# Mutations in a minibinder against a DksA/TraR zinc finger protein

The target, a zinc finger DksA/TraR C4-type domain-containing protein from the Pseudomonas syringae group, had the sequence: MALMSTEQLLDQTDDEYMNLDQLAFFKDRLEVKAAELRDRLLSSPASCEIERHPDEADLASDEENRAVAASMIERNRQTLSHVLKALEILALGDYGFCQETGEAIGLQRLLLVPESLYSVESMRVLEAKGMHQRRVV

The starting design, an 89-residue minibinder, had the sequence: MSLIQYLEMKAQRLEDEINTLLKERRKFKAEAREMPLGLGEKAEAQAIIDQYIDQIMAIFIIFVATEAELDEAKAAYRAATGLPPEYAQ

Folding the sequences together gives this model.
Amino acid sequence: MALMSTEQLLDQTDDEYMNLDQLAFFKDRLEVKAAELRDRLLSSPASCEIERHPDEADLASDEENRAVAASMIERNRQTLSHVLKALEILALGDYGFCQETGEAIGLQRLLLVPESLYSVESMRVLEAKGMHQRRVV
Amino acid sequence: MSLIQYLEMKAQRLEDEINTLLKERRKFKAEAREMPLGLGEKAEAQAIIDQYIDQIMAIFIIFVATEAELDEAKAAYRAATGLPPEYAQ
């Protein structure tokens, strides 16, 4: 089964939303993204610092580099976790629908952030607990 | 009918069936979500949802095998004729 292009995907009707062809399209994107994130985690600066020989002048710089690397590693790990969860939901046939409301997430959002499990509106509500977030309506 | 044509028709039928089942399962889930269900009724609804998943997976296994057979048939046609498989009739 050949994967369709992004242009072919966007030409499909609403009746075709998350049919087998669209699920295959996003499965491939998620798998590519997961592989990319795994590679980044394996080649992270923290994992490559074994060969460094510290001296006192370099210790402050090394601490800054470790802090940046740790932040990048955590961000990549969180994204990978979300990608793997999206693949799980895809296998159940529920991908592309908001896990809170059941509404379609939409192709445009999923093309940008394929690991999304919630509509933009649901994400705003979940993230804004205790914060009032009224933006353009 | 050529082998390629037969496999293309079979693959299309299997894909159509999967897409129908995906839509039916989603419709059933949406309807169940809107109903005030007790614990026993929720368990029954989940069993129906799981039956859809099982049926979709069973058909998908056959679909993947059919697609692999189709790829083999196309490669054999290309090797025998030097032509793209779209010329097979």

The site on the target comprised Met1, the segment from Asp15 to Leu23, and a stretch from Leu90 to Gly102 that passed from helix into loop. The binder faced it with its first two helices. No binding was measured, and all structures and outcomes described here came from structure prediction. Each step mutated the parent sequence, the best design up to that point, and was compared with it.

## Step 1: Arg26 to Leu and Glu67 to Val

With Arg26 to Leu and Glu67 to Val in place, the binder was predicted to bind far worse, and both were discarded. Arg26, in helix 1, had hydrogen-bonded to the backbone of target Met18 and Gly93 and packed against Met18 and Phe97. Glu67, in helix 2, had touched target Met1 and bonded to its backbone. Neither new side chain could hydrogen-bond, but the variant lacked a reliable pose and the two effects were inseparable.

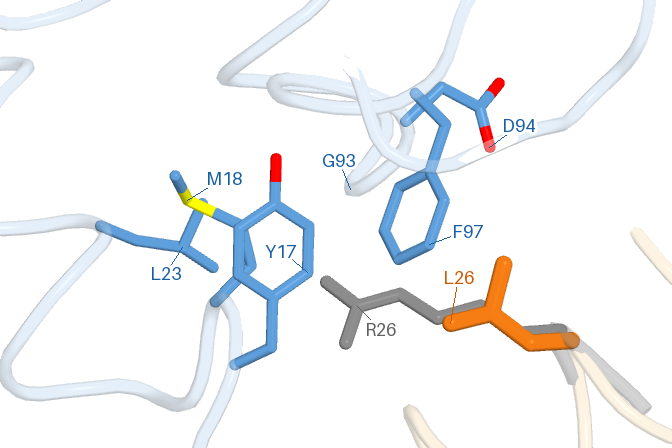
Arg26 to Leu overlaid on the parent pose, with the old side chain gray, the new one orange, and target residues including Met18, Gly93 and Phe97 blue. Dashes in these pictures mark polar contacts in a single prediction; the text counts only contacts that most of the models share.

## Step 2: Arg25 to Met

Arg25 to Met greatly weakened predicted binding and was not kept. In helix 1, the arginine had formed a salt bridge with target Asp94 and a hydrogen bond to the Leu92 backbone. The variant could not be placed with confidence, probably because methionine offered length without charge or a hydrogen-bond donor.

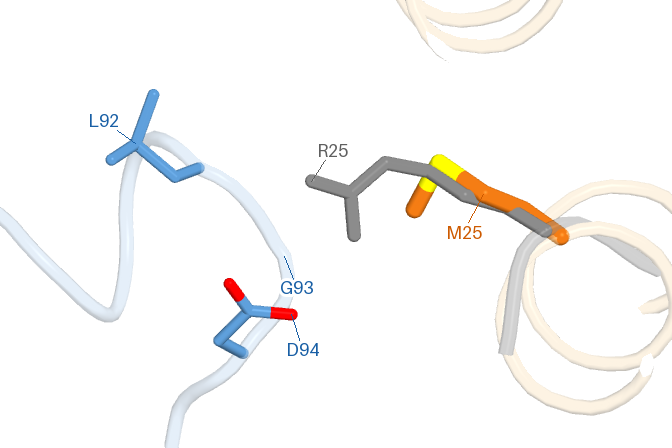
Arg25 to Met beside target Leu92, Gly93 and Asp94.

## Step 3: Arg26 to Tyr

In the Arg26 to Tyr variant, the binder's modelled hold on the target was much weaker, and the parent sequence stood. No dependable pose emerged. In this background, a rigid ring may have been unable to replace the flexible arginine's bonds to the backbone of target Met18 and Gly93.

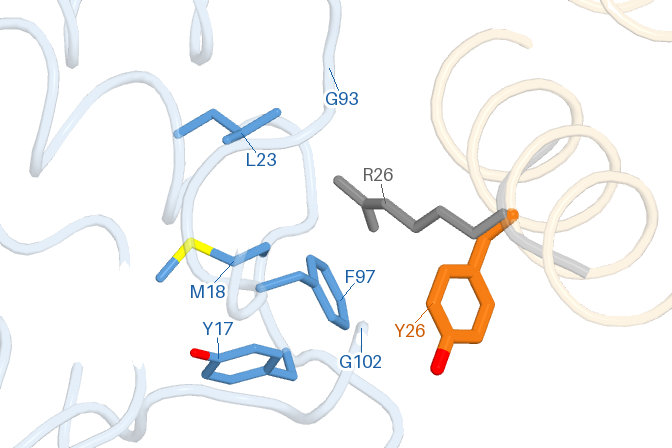
Arg26 to Tyr overlaid on the parent pose near target Met18, Gly93 and Phe97.

## Step 4: Lys29 to Arg and Glu67 to Leu

Swapped into the parent sequence, Lys29 to Arg and Glu67 to Leu severely impaired predicted binding and were dropped. Lys29, in helix 1, had paired with target Asp94. Arginine preserved that positive charge, whereas leucine could not reproduce Glu67's bond to the target Met1 backbone. With the pose uncertain, neither mutation could be singled out.

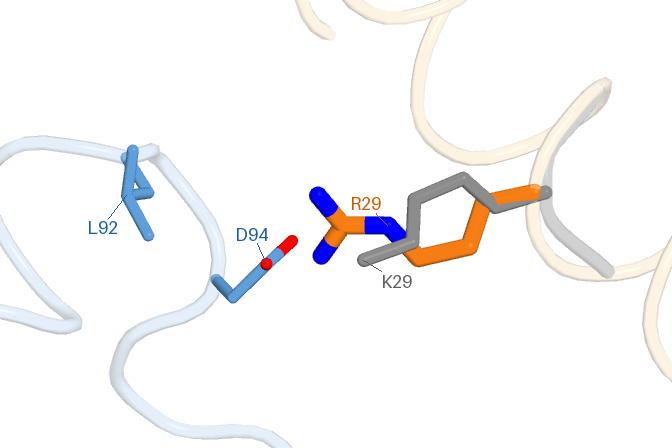
Lys29 to Arg overlaid on the parent pose near target Leu92 and Asp94.

## Step 5: Asn19 to Leu and Glu67 to Gln

Carrying Asn19 to Leu and Glu67 to Gln, the binder was expected to bind far worse, so neither was retained. Binder Asn19, in helix 1, had rested against the target's own Asn19 and hydrogen-bonded to its Leu20 backbone. Leucine removed that polar group, while glutamine removed the charge beside target Met1. Either might have explained the lack of a credible pose.

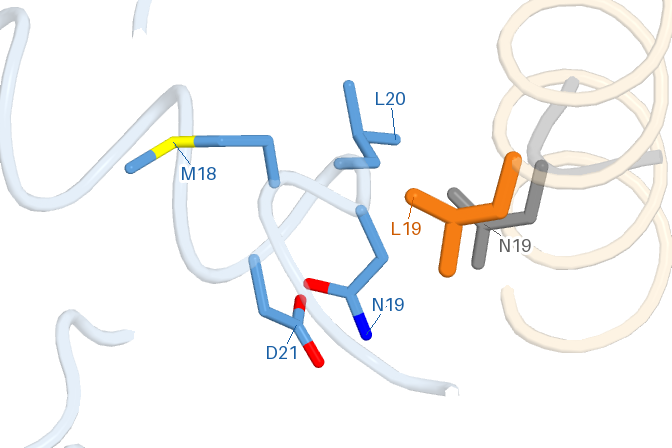
Binder Asn19 to Leu overlaid on the parent pose near target Asn19, Leu20 and Asp21.

## Step 6: Leu22 to Ala

Leu22 to Ala sharply reduced predicted binding, leaving no trustworthy pose, and was rejected. This helix 1 leucine had only grazed target Met18, Leu20, Leu23 and Gly93, so its contacts hardly explained the loss. Its bulk may have filled space between the two proteins or supported neighbouring side chains.

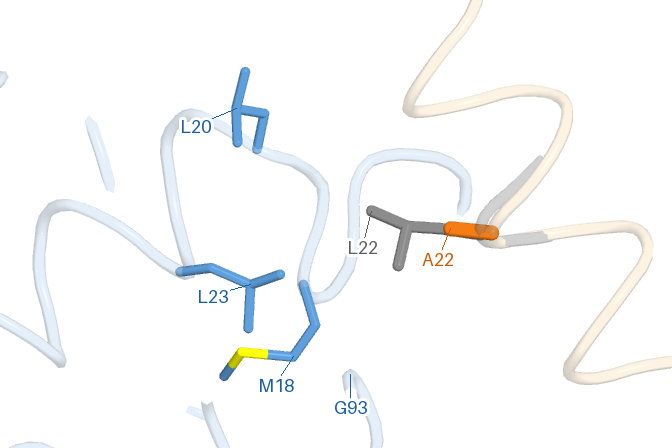
Leu22 to Ala overlaid on the parent pose near target Met18, Leu20, Leu23 and Gly93.

## Step 7: Arg25 to Phe and Phe63 to Ile

In the variant with Arg25 to Phe and Phe63 to Ile, the computed hold was far weaker, and both were set aside. Position 25 again lost its charge opposite target Asp94, while helix 2 lost a ring that had packed against target Met1 and Leu20. The complex was not reliably modelled. Given step 2, losing the arginine might have sufficed.

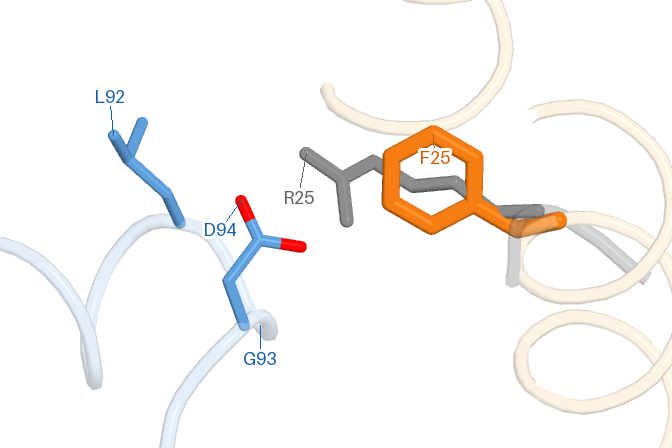
Arg25 to Phe overlaid on the parent pose near target Leu92, Gly93 and Asp94.

## Step 8: Ile53 to Trp

Introduced into the parent sequence, Ile53 to Trp greatly boosted predicted binding and was carried forward. The isoleucine, in helix 2, had scarcely reached target Leu92. Tryptophan packed against Leu92 and Gly93 and hydrogen-bonded to the Ala91 backbone, suggesting that its broad ring and indole NH suited this helix end. Binder Leu22 also gained contact with target Asn19, and the bond to the target Gly93 backbone passed from Arg26 to Arg25.

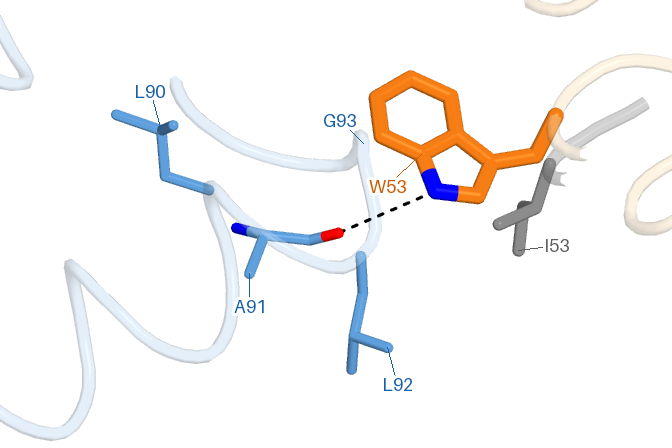
Ile53 to Trp beside target Leu90, Ala91, Leu92 and Gly93.

## Step 9: Glu15 to Lys and Arg26 to Tyr

With Glu15 to Lys and Arg26 to Tyr in place, the binder was predicted to bind better, and both joined the parent sequence. Glu15, in helix 1, had touched target Leu20 but lain near the like-charged Asp21, with which lysine now formed a salt bridge. Tyr26 kept the arginine's packing against target Met18 and Phe97 and its bond to the Met18 backbone, though not one to Tyr17. Binder Arg25 and Arg33 gained packing against target Gly93 and Gly102, respectively.

The charge reversal was an appealing explanation, but it was not isolated. The contrast with step 3 suggested that Tyr26 depended on Trp53, Lys15 or both.

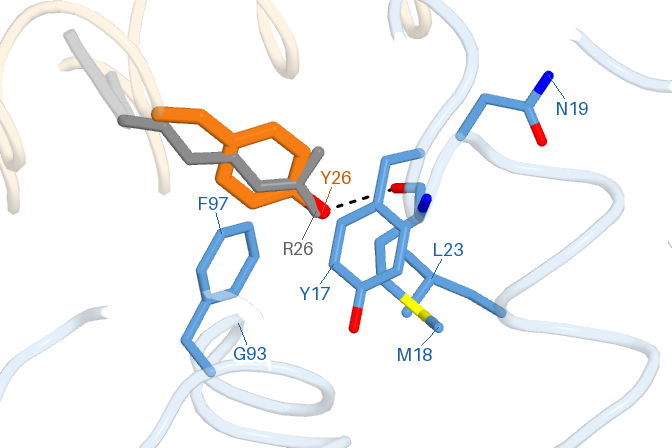
Arg26 to Tyr beside target Tyr17, Met18 and Phe97.

## Step 10: Leu22 to Ala and Arg33 to Leu

Leu22 to Ala with Arg33 to Leu markedly weakened computed binding, and neither was kept. Leu22 had packed against target Asn19 and Leu23, whereas alanine made no lasting contact. In helix 1, position 33 exchanged target Thr101 and Gly102 for Glu103, and Tyr26 lost touch with target Met18. Step 6 made the alanine a likely contributor.

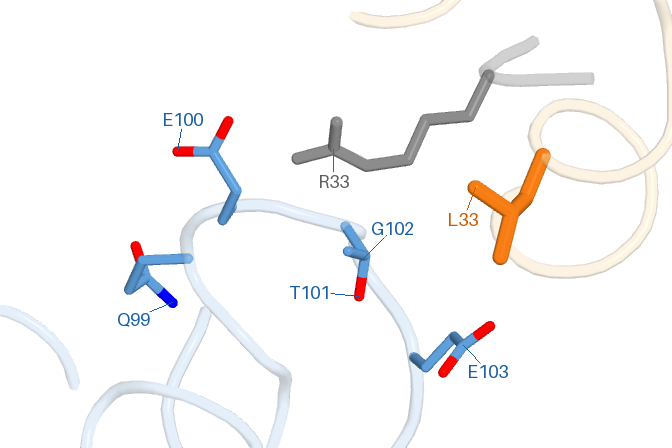
Arg33 to Leu beside target Thr101, Gly102 and Glu103.

## Step 11: Tyr26 to Trp and Phe63 to Leu

In the variant with Tyr26 to Trp and Phe63 to Leu, the predicted hold was much weaker, and the pair was discarded. Trp26 retained target Phe97 but lost Met18. Leu63 lost target Met1 and only brushed Leu20, as if too small for this hydrophobic patch. Binder Lys15 gained contact with Met1, while Arg25 stopped packing against Gly93. The cost could not be divided between the mutations.

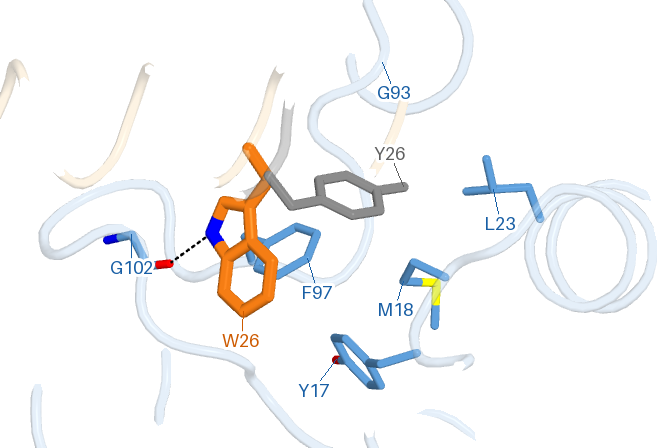
Tyr26 to Trp beside target Tyr17, Met18 and Phe97.

## Step 12: Tyr26 to Ile

Swapped into the parent sequence, Tyr26 to Ile left predicted binding about the same and was not adopted. Isoleucine still packed against target Phe97 but gave up both the packing and the hydrogen bond at Met18, and binder Arg33 left target Thr101. Hydrophobic contact with Phe97 apparently sufficed here, so losing Met18 was not by itself an explanation for other results.

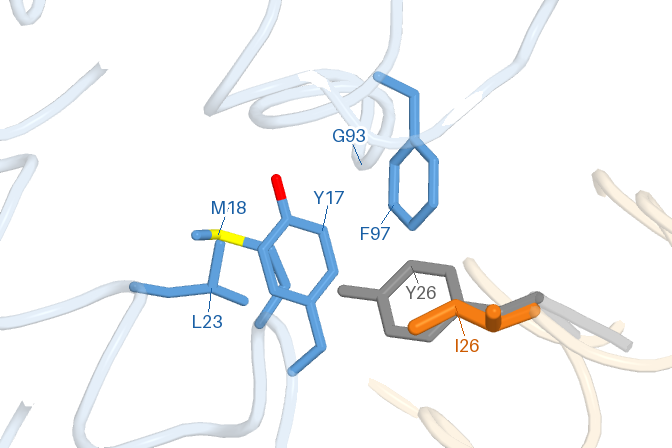
Tyr26 to Ile beside target Met18 and Phe97.

## Step 13: Leu22 to Val

With Leu22 to Val in place, the binder was expected to bind far worse, and leucine stayed. Valine lost the packing against target Asn19 and Leu23 and merely skimmed Met18, from which binder Tyr26 also disengaged. As with alanine, the shorter side chain probably lacked the reach this position required.

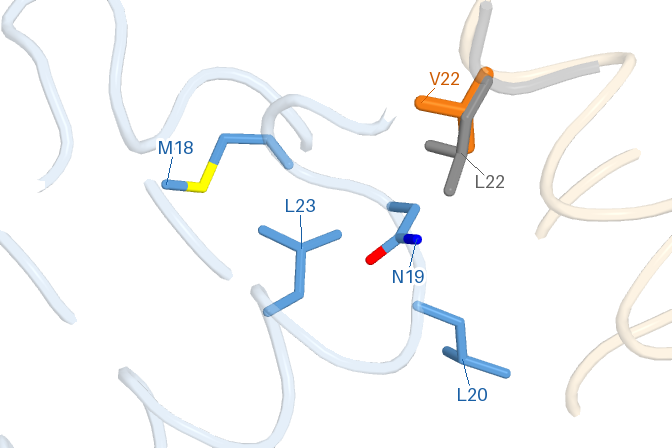
Leu22 to Val beside target Met18, Asn19 and Leu23.

## Step 14: Arg25 to Tyr and Arg33 to Thr

Arg25 to Tyr with Arg33 to Thr strongly reduced predicted binding, and both were dropped. Tyr25 kept the packing and hydrogen bond at target Gly93 but lost the Leu92 backbone bond and the Asp94 salt bridge. Thr33 lost Gly102 and hardly reached Thr101. A new bond from binder Lys29 to the Gly93 backbone evidently did not compensate. The outcome resembled earlier Arg25 replacements, although threonine may have contributed.

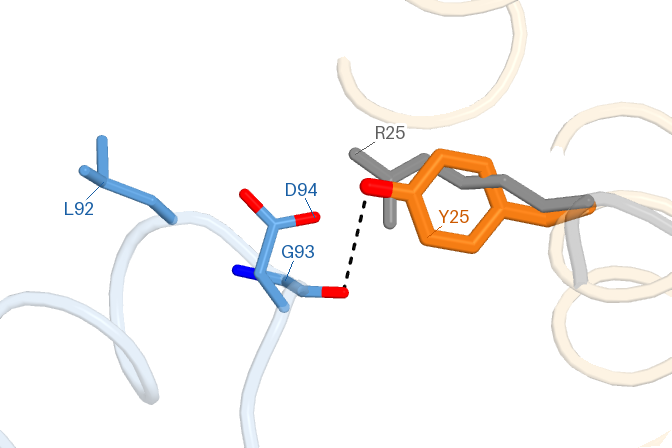
Arg25 to Tyr beside target Leu92, Gly93 and Asp94.

## Step 15: Tyr26 to Glu

In the Tyr26 to Glu variant, the modelled hold was far weaker, and tyrosine was retained. No convincing pose was found. Unlike the tolerated isoleucine, glutamate would have brought a negative charge against hydrophobic target Met18 and Phe97, probably at a cost in lost hydration.

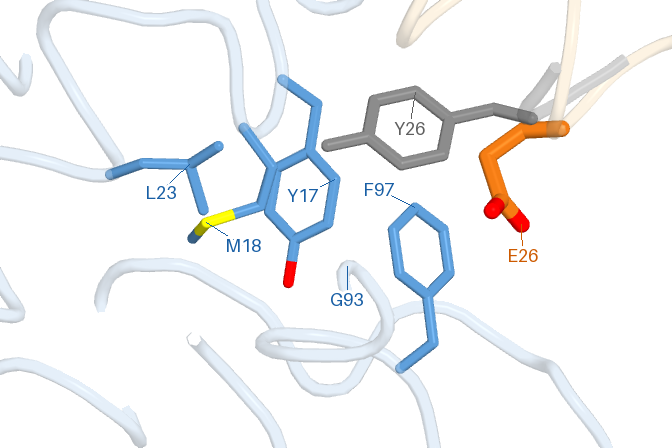
Tyr26 to Glu overlaid on the parent pose near target Met18 and Phe97.

## Step 16: Leu22 to Val and Lys29 to Arg

Placed in the parent sequence, Leu22 to Val and Lys29 to Arg greatly impaired predicted binding and were rejected. Val22 touched target Asn19 but not Leu23, while Arg29 kept the Asp94 salt bridge and added packing against Phe97. Binder Tyr26, Arg33 and Trp53 gained contacts with target Tyr17, Glu103 and Leu23, respectively, but Tyr26 lost Met18 and Arg25 its Leu92 bond. Valine alone had been costly, and arginine did not rescue it.

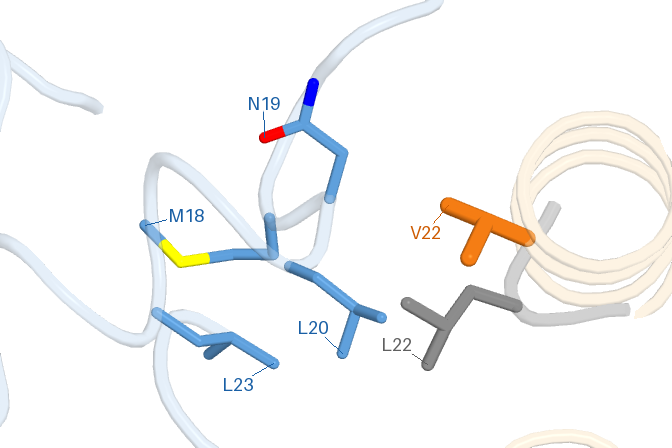
Leu22 to Val beside target Asn19, Leu20 and Leu23.

## Step 17: Asp54 to Ala

With Asp54 to Ala in place, the binder was predicted to bind about as well, and the parent sequence was kept. Although adjacent to Trp53 in helix 2, neither side chain made persistent contact with the target, which probably explained the tolerance.

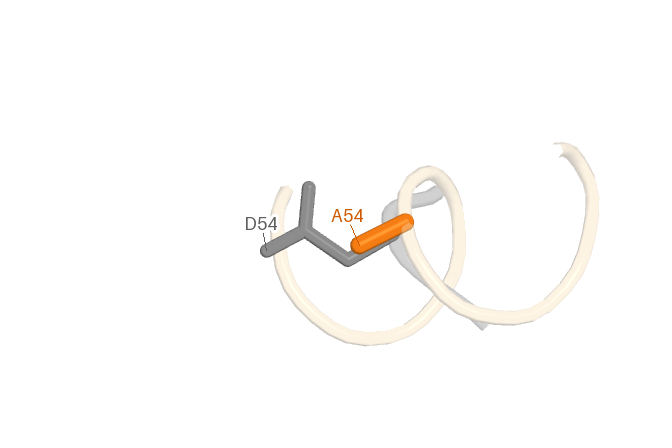
Asp54 to Ala, with no target residue close enough to be drawn.

## Step 18: Lys29 to Gln and Arg33 to Glu

Lys29 to Gln with Arg33 to Glu severely weakened computed binding, and neither was adopted. Glutamine removed the charge paired with target Asp94. Glutamate replaced the arginine lying against target Thr101 and Gly102, in a loop that also carried Glu100 and Glu103. Lost attraction and added repulsion were both plausible, but the pose was too uncertain to tell.

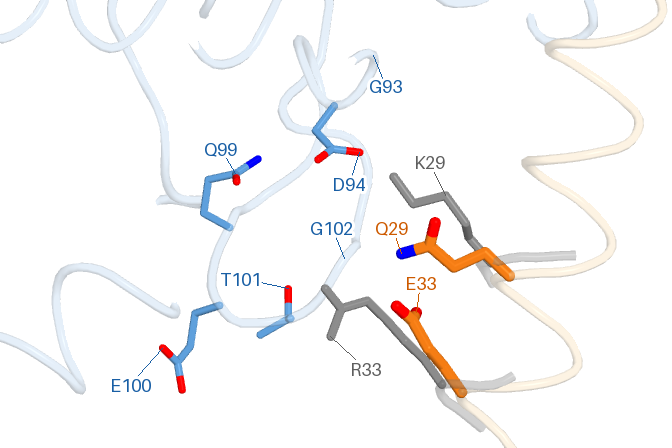
Arg33 to Glu and Lys29 to Gln overlaid on the parent pose near target Asp94, Glu100, Thr101 and Gly102.

## Step 19: Arg33 to Ser and Glu67 to Asp

In the variant with Arg33 to Ser and Glu67 to Asp, the predicted hold was essentially unchanged, and the parent sequence stood. Serine lost the contacts with target Thr101 and Gly102, while aspartate kept the bond to the Met1 backbone and added packing against that residue. Arg33 therefore seemed dispensable, unless Asp67 had offset its loss.

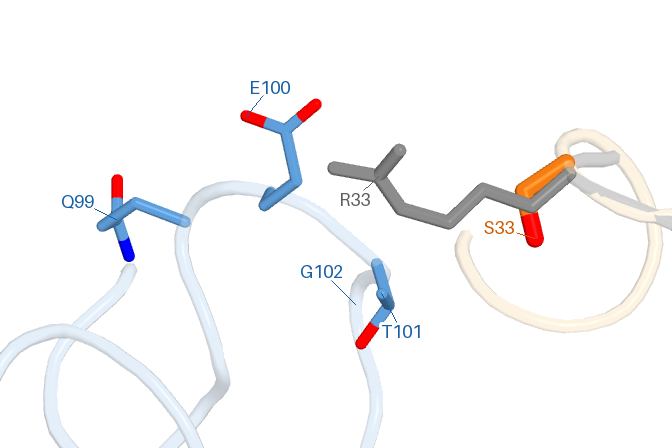
Arg33 to Ser beside target Glu100, Thr101 and Gly102.

## The final design and what the target favored

The best design, from step 9, combined Glu15 to Lys, Arg26 to Tyr and Ile53 to Trp. It had a confidently modelled interface and was predicted to bind far better than the starting design.

Its sequence was: MSLIQYLEMKAQRLKDEINTLLKERYKFKAEAREMPLGLGEKAEAQAIIDQYWDQIMAIFIIFVATEAELDEAKAAYRAATGLPPEYAQ

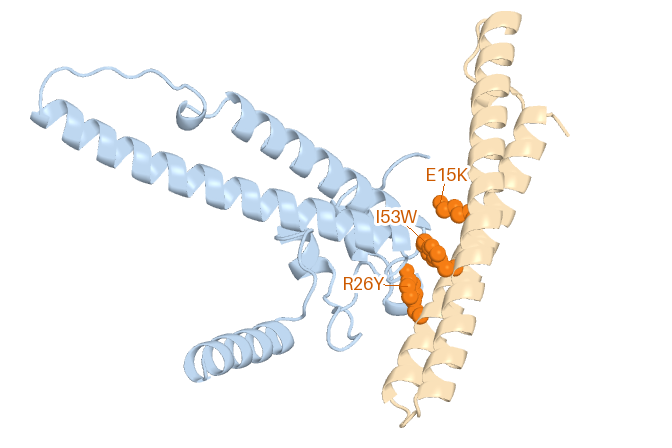
The whole final complex, with the target pale blue, the binder pale orange and the side chains that differ from the start as orange spheres.

The predictions most clearly favored three binder residues: Trp53 against target Ala91 to Gly93, Arg25 engaging the neighbouring backbone and Asp94, and Leu22 reaching Asn19 and Leu23. With Trp53 and Lys15 present, position 26 accepted tyrosine or isoleucine against target Phe97.

Support was less direct for positive charges at binder positions 15 and 29, opposite target Asp21 and Asp94, because neither was varied alone. The same held for Asn19 bonding to the target Leu20 backbone, Phe63 covering Met1 and Leu20, and an acidic residue at 67 beside Met1. Binder Ile18 and Phe60 also packed against Leu20 but were never varied, while position 54 tolerated alanine and position 33, alongside Asp67, tolerated serine.

The predictions argued against shortening Leu22, replacing Arg25 with an uncharged residue, or placing a negative charge at position 26 and possibly at 33. Overall, they favored hydrophobic side chains large enough to reach the target, hydrogen bonds to its exposed backbone, and positive charges facing its aspartates.